# Mutating a nanobody against a HicB-like antitoxin

The target is a HicB-like antitoxin domain protein from Rhodospirillales. Its site is a helical face that mixes hydrophobic and charged residues, beside a short strand and loops.

Target sequence: MAARYYPAILEKSSTGFGVHFPDLDGCTSAGETMEQAAANAEEALALHLSGMRKDGDRIPEPTPLDQVRADPDVTEAARILVRADLPAGRCAST

Starting nanobody: DVQLQASGGGSVQAGGSLRLSCVASQNIPDSWFMGWYRQVPGSQRERVALIRGSRTLYAGSVEGRFTISRDNAKNSIYLQMNNLKPEDSAVYYCRAFSLGDYWGQGTQVTVSS

Predicted complex (target, then binder):
């Protein structure tokens, strides 16, 4: 397993916090608190990447956190790095 | 509040099979995560399997032996456990989470050699 760290954006909402990953369309989570949303983001990332690998999709490289662009239409509460473990030997020599 | 009722645990010889069930007291949206976690006394709870929509994730130690499934008509998830090993012995908890976070009471699985 090789560790990668994906940036995630926490957004304040009326019901709590949402999370999305700039590099991974459709990878989202939520929580009542920032801490719960961050913990749930770890689960969301692991599940999303597992699905991508099973589908044969190319897994994007993480954007460095300091290069993630702000979206003026998003009320950003925080930025975090979320760890994912990826199989190191998954790719056969080709 | 959502209540989760886990069942199906028991004692079995190594190599055997068990099927765990978890019934929710109300509908759980497809956007929520549902899964199975297990705990051995003195250790932290570990993720065994997770499902959201059509996607699943398994712990490496159970991949190929365990299968999580979801039946929305019955508000239930299941864990089919095949080729059980003594190291699979634990209390198994079901969980549903997103904006809320709900846990079942657990069901004991004991695998003897």
């Amino acid at each position: 397993m090789a560790a990668r760290y994906y940036p995630a954006i926490l957004e304040k909402s009326s019901t709590g916090f949402g999370v999305h990953f700039p590099d991974l369309d459709g990878c989202t989570s939520a929580g009542e608190t920032m801490e719960q949303a961050a913990a749930n983001a770890e689960e969301a990332l692991a599940l999303h990447l597992s699905g991508m690998r099973k589908d044969g999709d190319r897994i994007p490289e993480p954007t460095p956190l300091d290069q993630v662009r702000a979206d003026p239409d998003v009320t950003e509460a925080a930025r975090i790095l979320v760890r994912a473990d990826l199989p190191a030997g998954r790719c056969a020599s080709t | 509040d959502v209540q989760l009722q886990a069942s199906g645990g028991g004692s079995v010889q190594a190599g055997g099979s068990l099927r765990l069930s978890c019934v929710a007291s109300q509908n759980i949206p497809d956007s929520w995560f549902m899964g199975w976690y297990r705990q051995v006394p003195g250790s932290q709870r570990e993720r065994v399997a997770l499902i959201r929509g059509s996607r699943t994730l398994y712990a490496g130690s159970v991949e190929g032996r365990f299968t999580i499934s979801r039946d929305n008509a019955k508000n239930s998830i299941y864990l089919q456990m095949n080729n059980l090993k003594p190291e699979d012995s634990a209390v198994y908890y079901c969980r549903a989470f997103s904006l809320g976070d709900y846990w079942g009471q657990g069901t004991q699985v004991t695998v003897s050699s």

Numbering runs sequentially along each chain, not by an antibody scheme. All structures were computed, and every statement about binding is a prediction from the modelled interface, not a measurement.

At the start, the nanobody's CDR1 and CDR2 gathered around target Leu47, while CDR3 reached from target Asn40 and Glu43 to the strand. Each variant was made from the best design so far, called the reference, and compared with it. All mutations were in the nanobody.

## Leu50Pro

Leu50Pro made binding far less likely, by the model. This CDR2 leucine had rested against target Glu43, and the variant had no reliable pose. Proline lacks a backbone NH and may have distorted the strand leading into the loop.

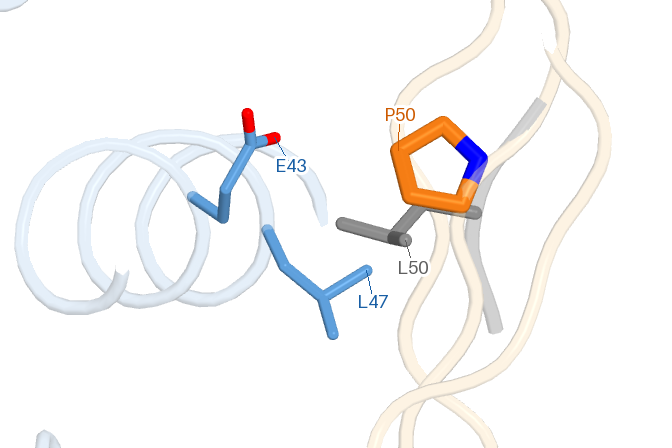
Leu50Pro overlaid on the reference pose near target Glu43 and Leu47, with the old side chain gray, the new one orange and target residues blue. Each close-up shows one of several predicted models, with close polar atoms joined by dashes; the discussion ignores those that don't recur across predictions.

## Leu57Gln

With Leu57Gln, the model found the nanobody much less likely to bind. In CDR2, Leu57 had covered target Ala46, Leu47 and Ser50, and the variant could not be placed confidently. A polar amide probably suited this largely hydrophobic patch poorly.

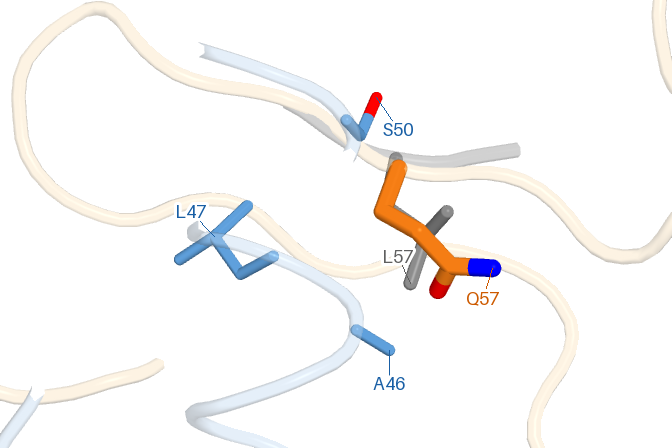
Leu57Gln beside target Ala46, Leu47 and Ser50.

## Ser98Asp

Ser98Asp was more likely to bind, by the model, and became the reference. Both versions of this CDR3 residue hydrogen-bonded to target Asn40 through their backbone. Elsewhere, binder Leu50 gained contact with target Leu47, and binder Leu99 with target Thr15, so the benefit may have been indirect.

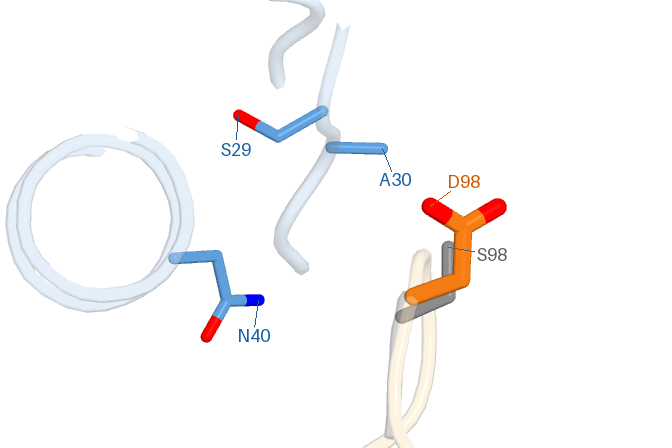
Ser98Asp with target Ser29, Ala30 and Asn40.

## Thr56Lys

Thr56Lys left the predicted chance of binding about the same and was not kept. The CDR2 backbone still bonded to target Ser50, but threonine's hydrogen bonds to target Lys54 disappeared, suggesting that they were dispensable.

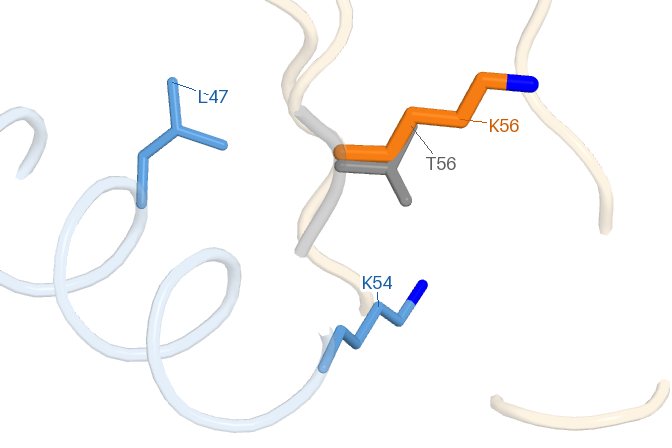
Thr56Lys near target Leu47 and Lys54.

## Leu99Phe

The model rated Leu99Phe less likely to bind. In CDR3, leucine had touched target Thr15, Ala30 and Gly31. Phenylalanine traded Gly31 for Gly16 and preserved a backbone hydrogen bond with target Glu32. The rigid ring may have fitted awkwardly, though the contacts showed no clear cause.

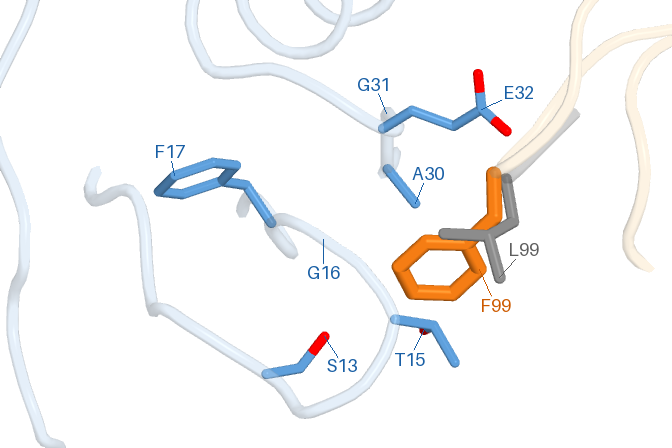
Leu99Phe among target Thr15, Gly16, Ala30, Gly31 and Glu32.

## Phe97Asn

Phe97Asn sharply lowered the modelled likelihood of binding. The CDR3 ring had lain against target Asn40 and Glu43, whereas asparagine bonded to the backbone of target Ala30. Binder Arg55 also lost its contacts with target Leu47 and His48, suggesting that the ring had helped seat the wider interface.

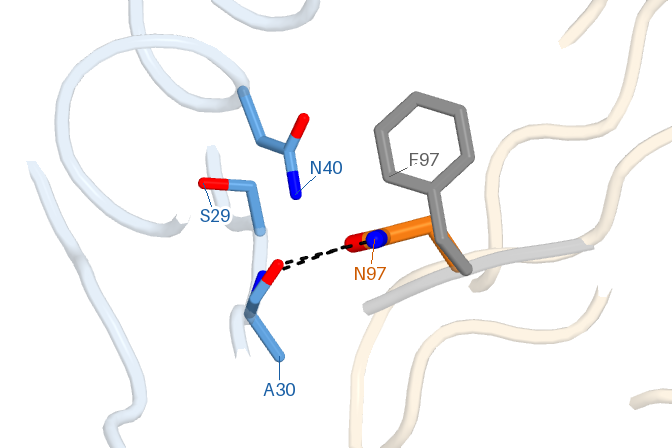
Phe97Asn near target Ser29, Ala30 and Asn40, with the old binder overlaid on the new pose.

## Ile51Thr/Asp101Glu

Together, Ile51Thr/Asp101Glu made binding more likely in the model, and both joined Asp98 in the reference. CDR2 position 51 only grazed target Leu47 before and after, while CDR3 position 101 gave up a hydrogen bond to target Gln36. Binder Leu99 gained packing with target Glu32, and binder Arg52 lost it with target Leu47. These shifts did not explain the gain, and neither mutation was tested alone.

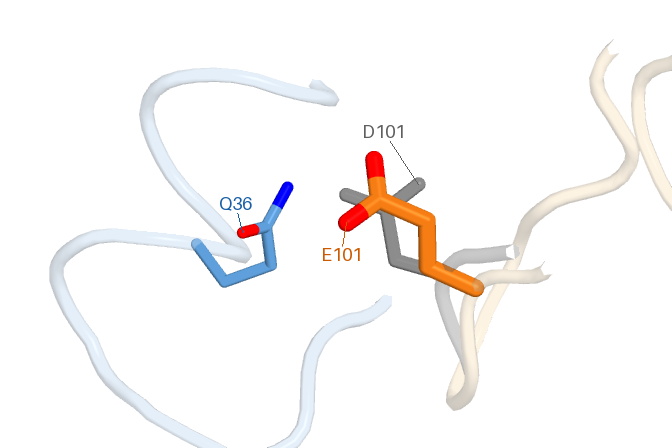
Asp101Glu beside target Gln36.

## Arg95Gln

Arg95Gln was far less likely to bind, by the model. At the base of CDR3, arginine had formed a salt bridge with target Glu43. Neutral glutamine could not replace that charge pairing, which may explain why no dependable pose emerged.

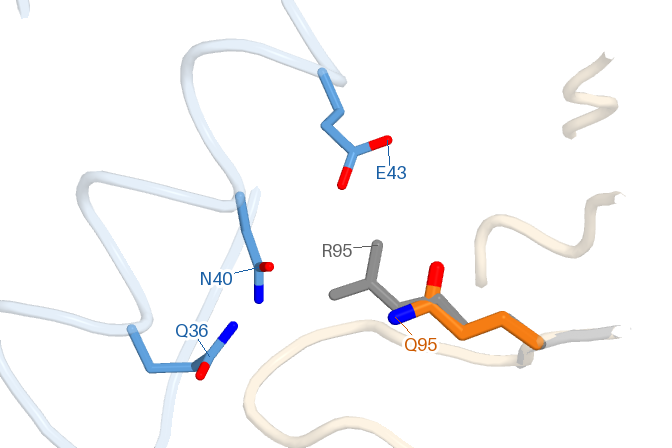
Arg95Gln overlaid on the reference pose, with target Gln36, Asn40 and Glu43.

## Arg52Leu

Predicted binding hardly changed with Arg52Leu, so the reference stood. This CDR2 arginine had hydrogen-bonded to target Thr28, while leucine merely brushed target Leu47. Binder Arg55 also lost its salt bridge to target Asp55. New links, from binder Arg47 to target Glu42 and binder Arg95 to target Asn40, may have compensated.

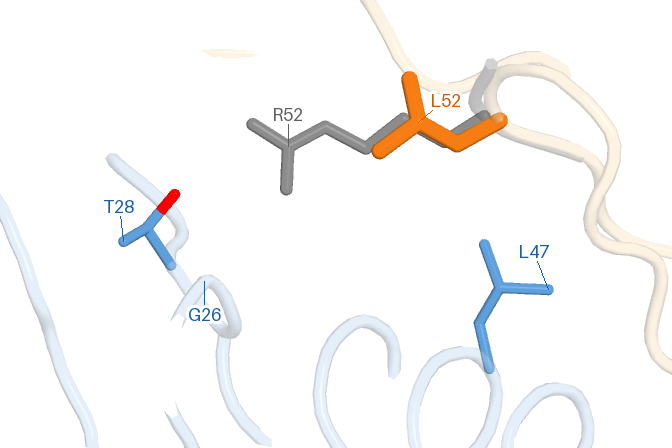
Arg52Leu near target Gly26, Thr28 and Leu47.

## Phe97Trp

Phe97Trp came out less likely to bind in the model. Tryptophan still lay against target Asn40 and Glu43, but neighboring binder Asp98 lost its backbone bond to Asn40. The larger ring may have nudged the loop, despite new contacts from binder Arg47 and Arg95.

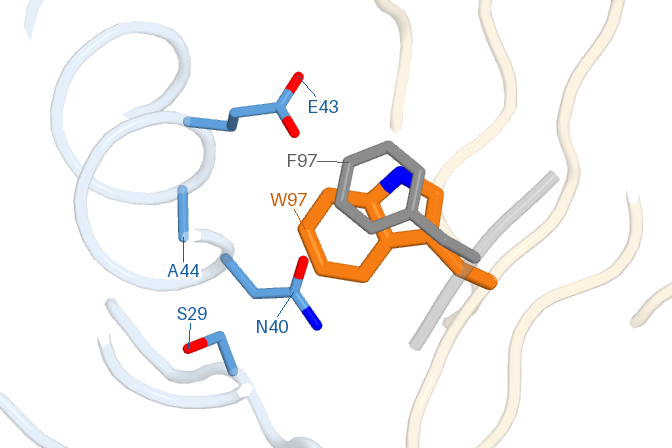
Phe97Trp with target Ser29, Asn40, Glu43 and Ala44.

## Tyr58Phe/Asp98Asn

Tyr58Phe/Asp98Asn was about as likely to bind as the reference, by the model, and was set aside. CDR2 position 58 stayed at the fringe near target Lys54. Binder Asn98 kept the backbone bond to target Asn40 and added a bond to the backbone of target Ala30. The pair's result hinted that position 98 did not need a negative charge.

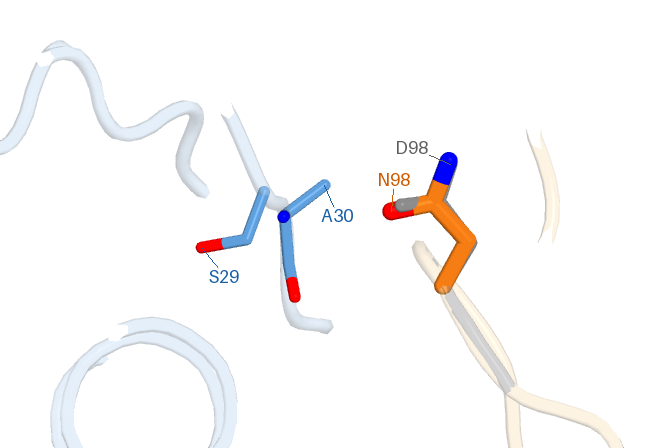
Asp98Asn near target Ser29 and Ala30.

## Leu99Met

The model saw little difference with Leu99Met, and leucine stayed. Flexible methionine retained the contacts with target Thr15, Gly31 and Glu32 and also reached Gly16 and Ala30. Covering more of this surface brought no evident benefit.

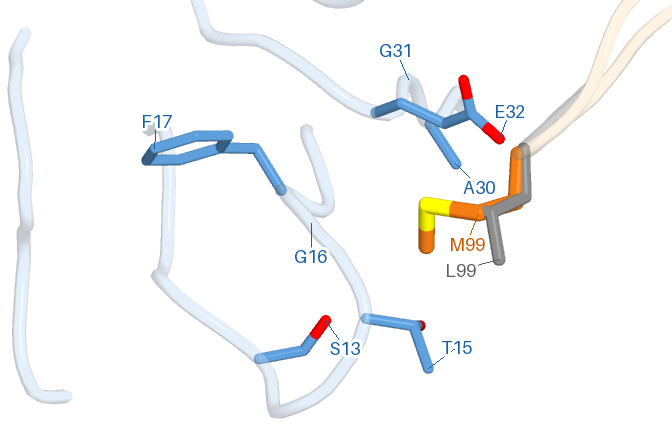
Leu99Met among target Thr15, Gly16, Ala30, Gly31 and Glu32.

## Leu57Asn/Phe97Arg

Binding became much less likely with Leu57Asn/Phe97Arg, according to the model. Binder Asn57 hydrogen-bonded to target Ala46 and Ser50, and binder Arg97 bonded to target Asn40 and formed a salt bridge with Glu43. Meanwhile, binder Arg52 and Arg55 lost some polar contacts. The new bonds apparently could not replace hydrophobic packing, though the blame could not be divided between the mutations.

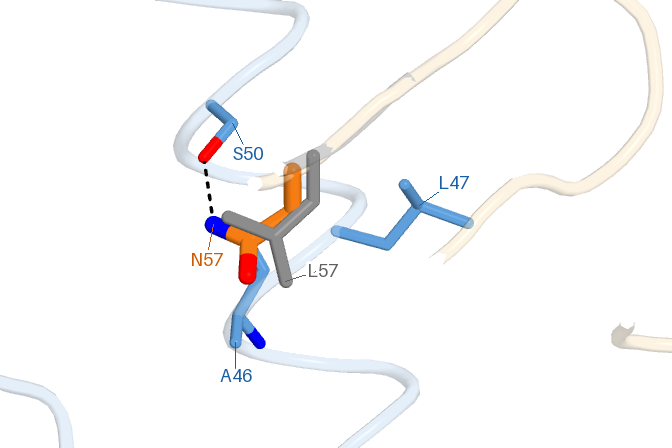
Leu57Asn beside target Ala46, Leu47 and Ser50.

## Leu99Gly

Leu99Gly was neither more nor less likely to bind, by the model, and was not adopted. Packing with target Thr15, Gly31 and Glu32 vanished, but the backbone bond to Glu32 survived, and binder Arg47 and Arg95 gained polar contacts. A side chain here appeared optional, even though phenylalanine had been unfavorable.

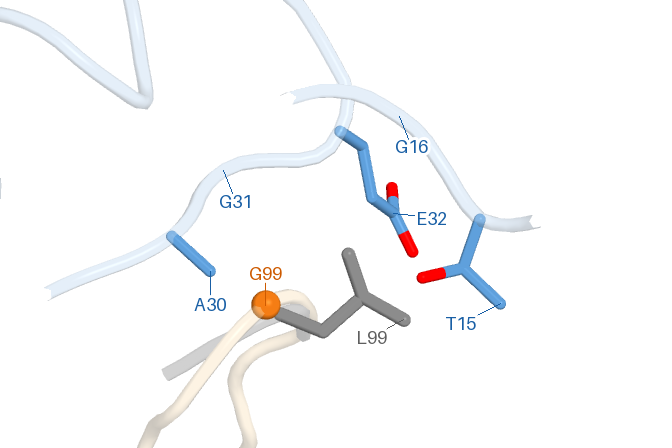
Leu99Gly with target Thr15, Gly16, Ala30, Gly31 and Glu32.

## Arg55Lys/Phe97Ile

For Arg55Lys/Phe97Ile, the predicted chance of binding fell steeply. In CDR2, arginine had engaged target Leu47, His48, Gly51 and Asp55, but lysine kept only Leu47. Binder Ile97 still touched target Asn40 and Glu43. Losing arginine's branched, hydrogen-bonding tip, the aromatic ring, or both could have been responsible.

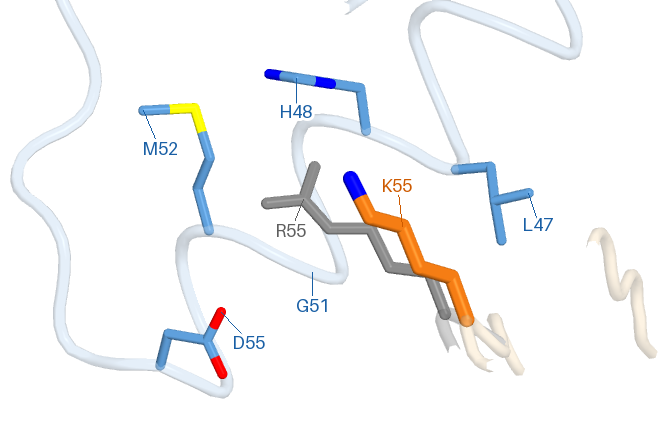
Arg55Lys with target Leu47, His48, Gly51, Met52 and Asp55.

## Phe97Lys

The model judged Phe97Lys far less likely to bind. Lysine replaced the ring's packing against target Glu43 with a salt bridge and hydrogen-bonded to target Asn40, while binder Arg52, Arg55 and Leu99 each lost contacts. Phenylalanine's shape seemed to matter more here than a complementary charge.

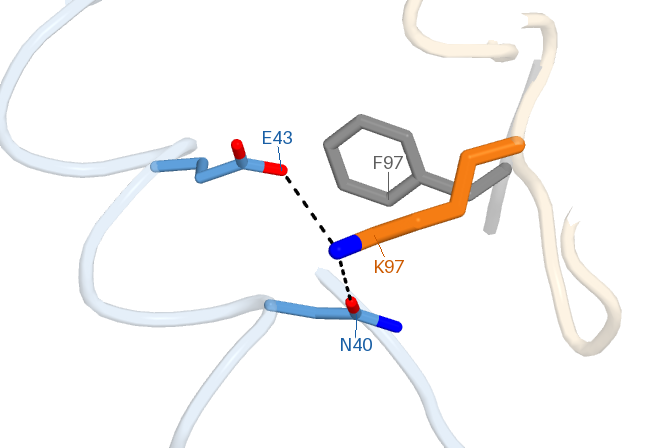
Phe97Lys beside target Asn40 and Glu43.

## Gly100Tyr

Gly100Tyr raised the modelled likelihood of binding and was carried forward. This CDR3 glycine had scarcely reached target Glu32, whereas tyrosine lay against it, plausibly covering surface that had gone unused. Binder Arg95 also gained a hydrogen bond to target Asn40, while binder Asp98 lost its own.

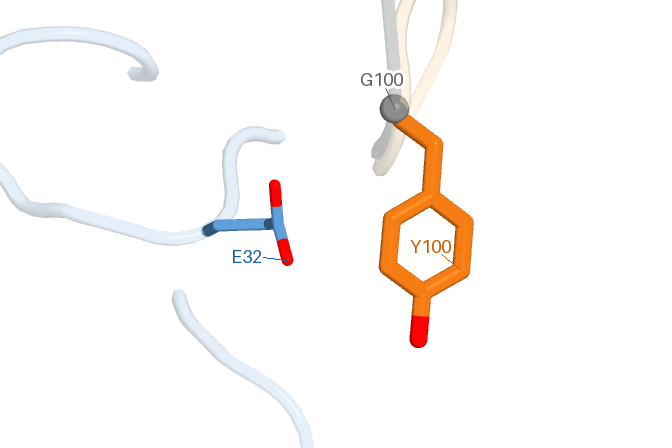
Gly100Tyr beside target Glu32.

## Arg95Tyr

Arg95Tyr left the nanobody much less likely to bind, by the model. Arginine had linked target Asn40 and Glu43, and the variant yielded no trustworthy pose. Tyrosine offered bulk and a hydroxyl, but probably fell short for lack of a positive charge.

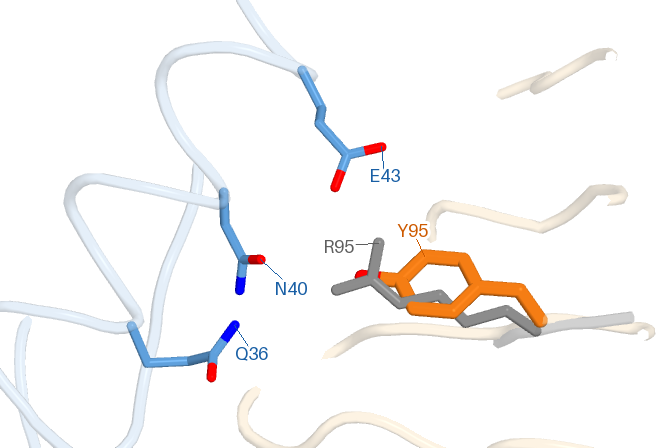
Arg95Tyr overlaid on the reference pose, with target Gln36, Asn40 and Glu43.

## Arg95Thr

With Arg95Thr, predicted binding was far less likely, and the pose was again uncertain. Short, neutral threonine presumably could not reproduce arginine's bonds to target Asn40 and Glu43.

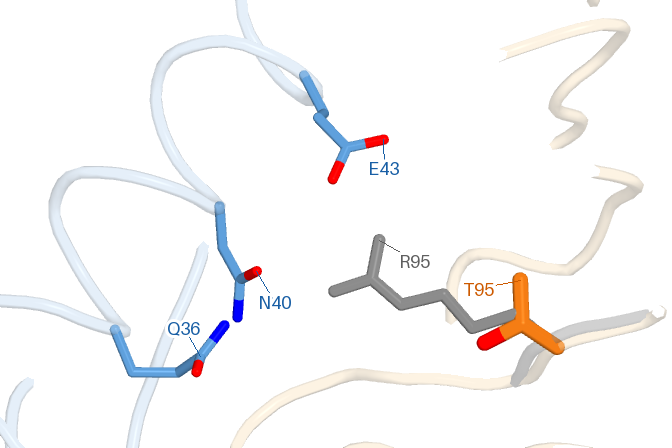
Arg95Thr overlaid on the reference pose, with target Gln36, Asn40 and Glu43.

## The resulting design

The best design overall carried Ile51Thr/Ser98Asp/Gly100Tyr/Asp101Glu. By the model, it was far more likely to bind than the starting nanobody, and its interface was predicted with confidence.

Final nanobody: DVQLQASGGGSVQAGGSLRLSCVASQNIPDSWFMGWYRQVPGSQRERVALTRGSRTLYAGSVEGRFTISRDNAKNSIYLQMNNLKPEDSAVYYCRAFDLYEYWGQGTQVTVSS

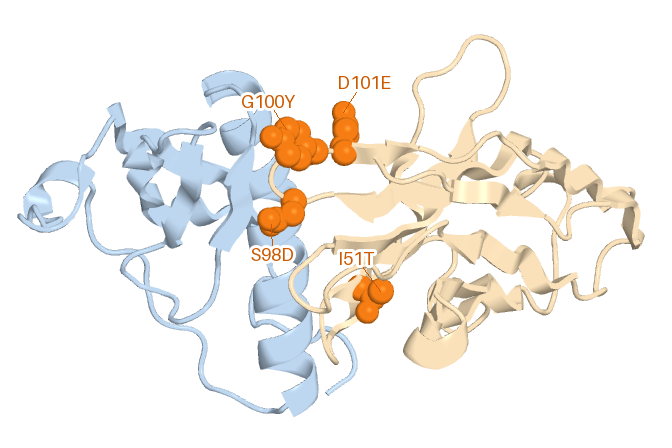
The final complex, with the target pale blue, the binder pale orange and side chains that differ from the start as orange spheres.

## What this target wants from a binder

The predictions favored hydrophobic cover around target Leu47, supplied by binder Phe33, Leu50 and Leu57. They also favored arginine at binder position 95, paired with target Glu43, and phenylalanine at 97, against target Asn40 and Glu43. Binder Tyr37 and Arg47 added polar contacts to Glu43, and binder Arg55 reached target His48 and Asp55, though none of these was changed alone.

Toward the edge, the model preferred tyrosine to glycine at binder position 100, beside target Glu32, and aspartate to serine at 98. Binder positions 52 and 56 tolerated the substitutions tried, and 99 accepted leucine, methionine or glycine.

The changes to avoid, by these predictions, were proline at binder position 50, polar residues at 57 or 97, a larger ring at 97, phenylalanine at 99 and neutral replacements for Arg95. New hydrogen bonds and salt bridges did not make up for losing well-fitted hydrophobic side chains at the center.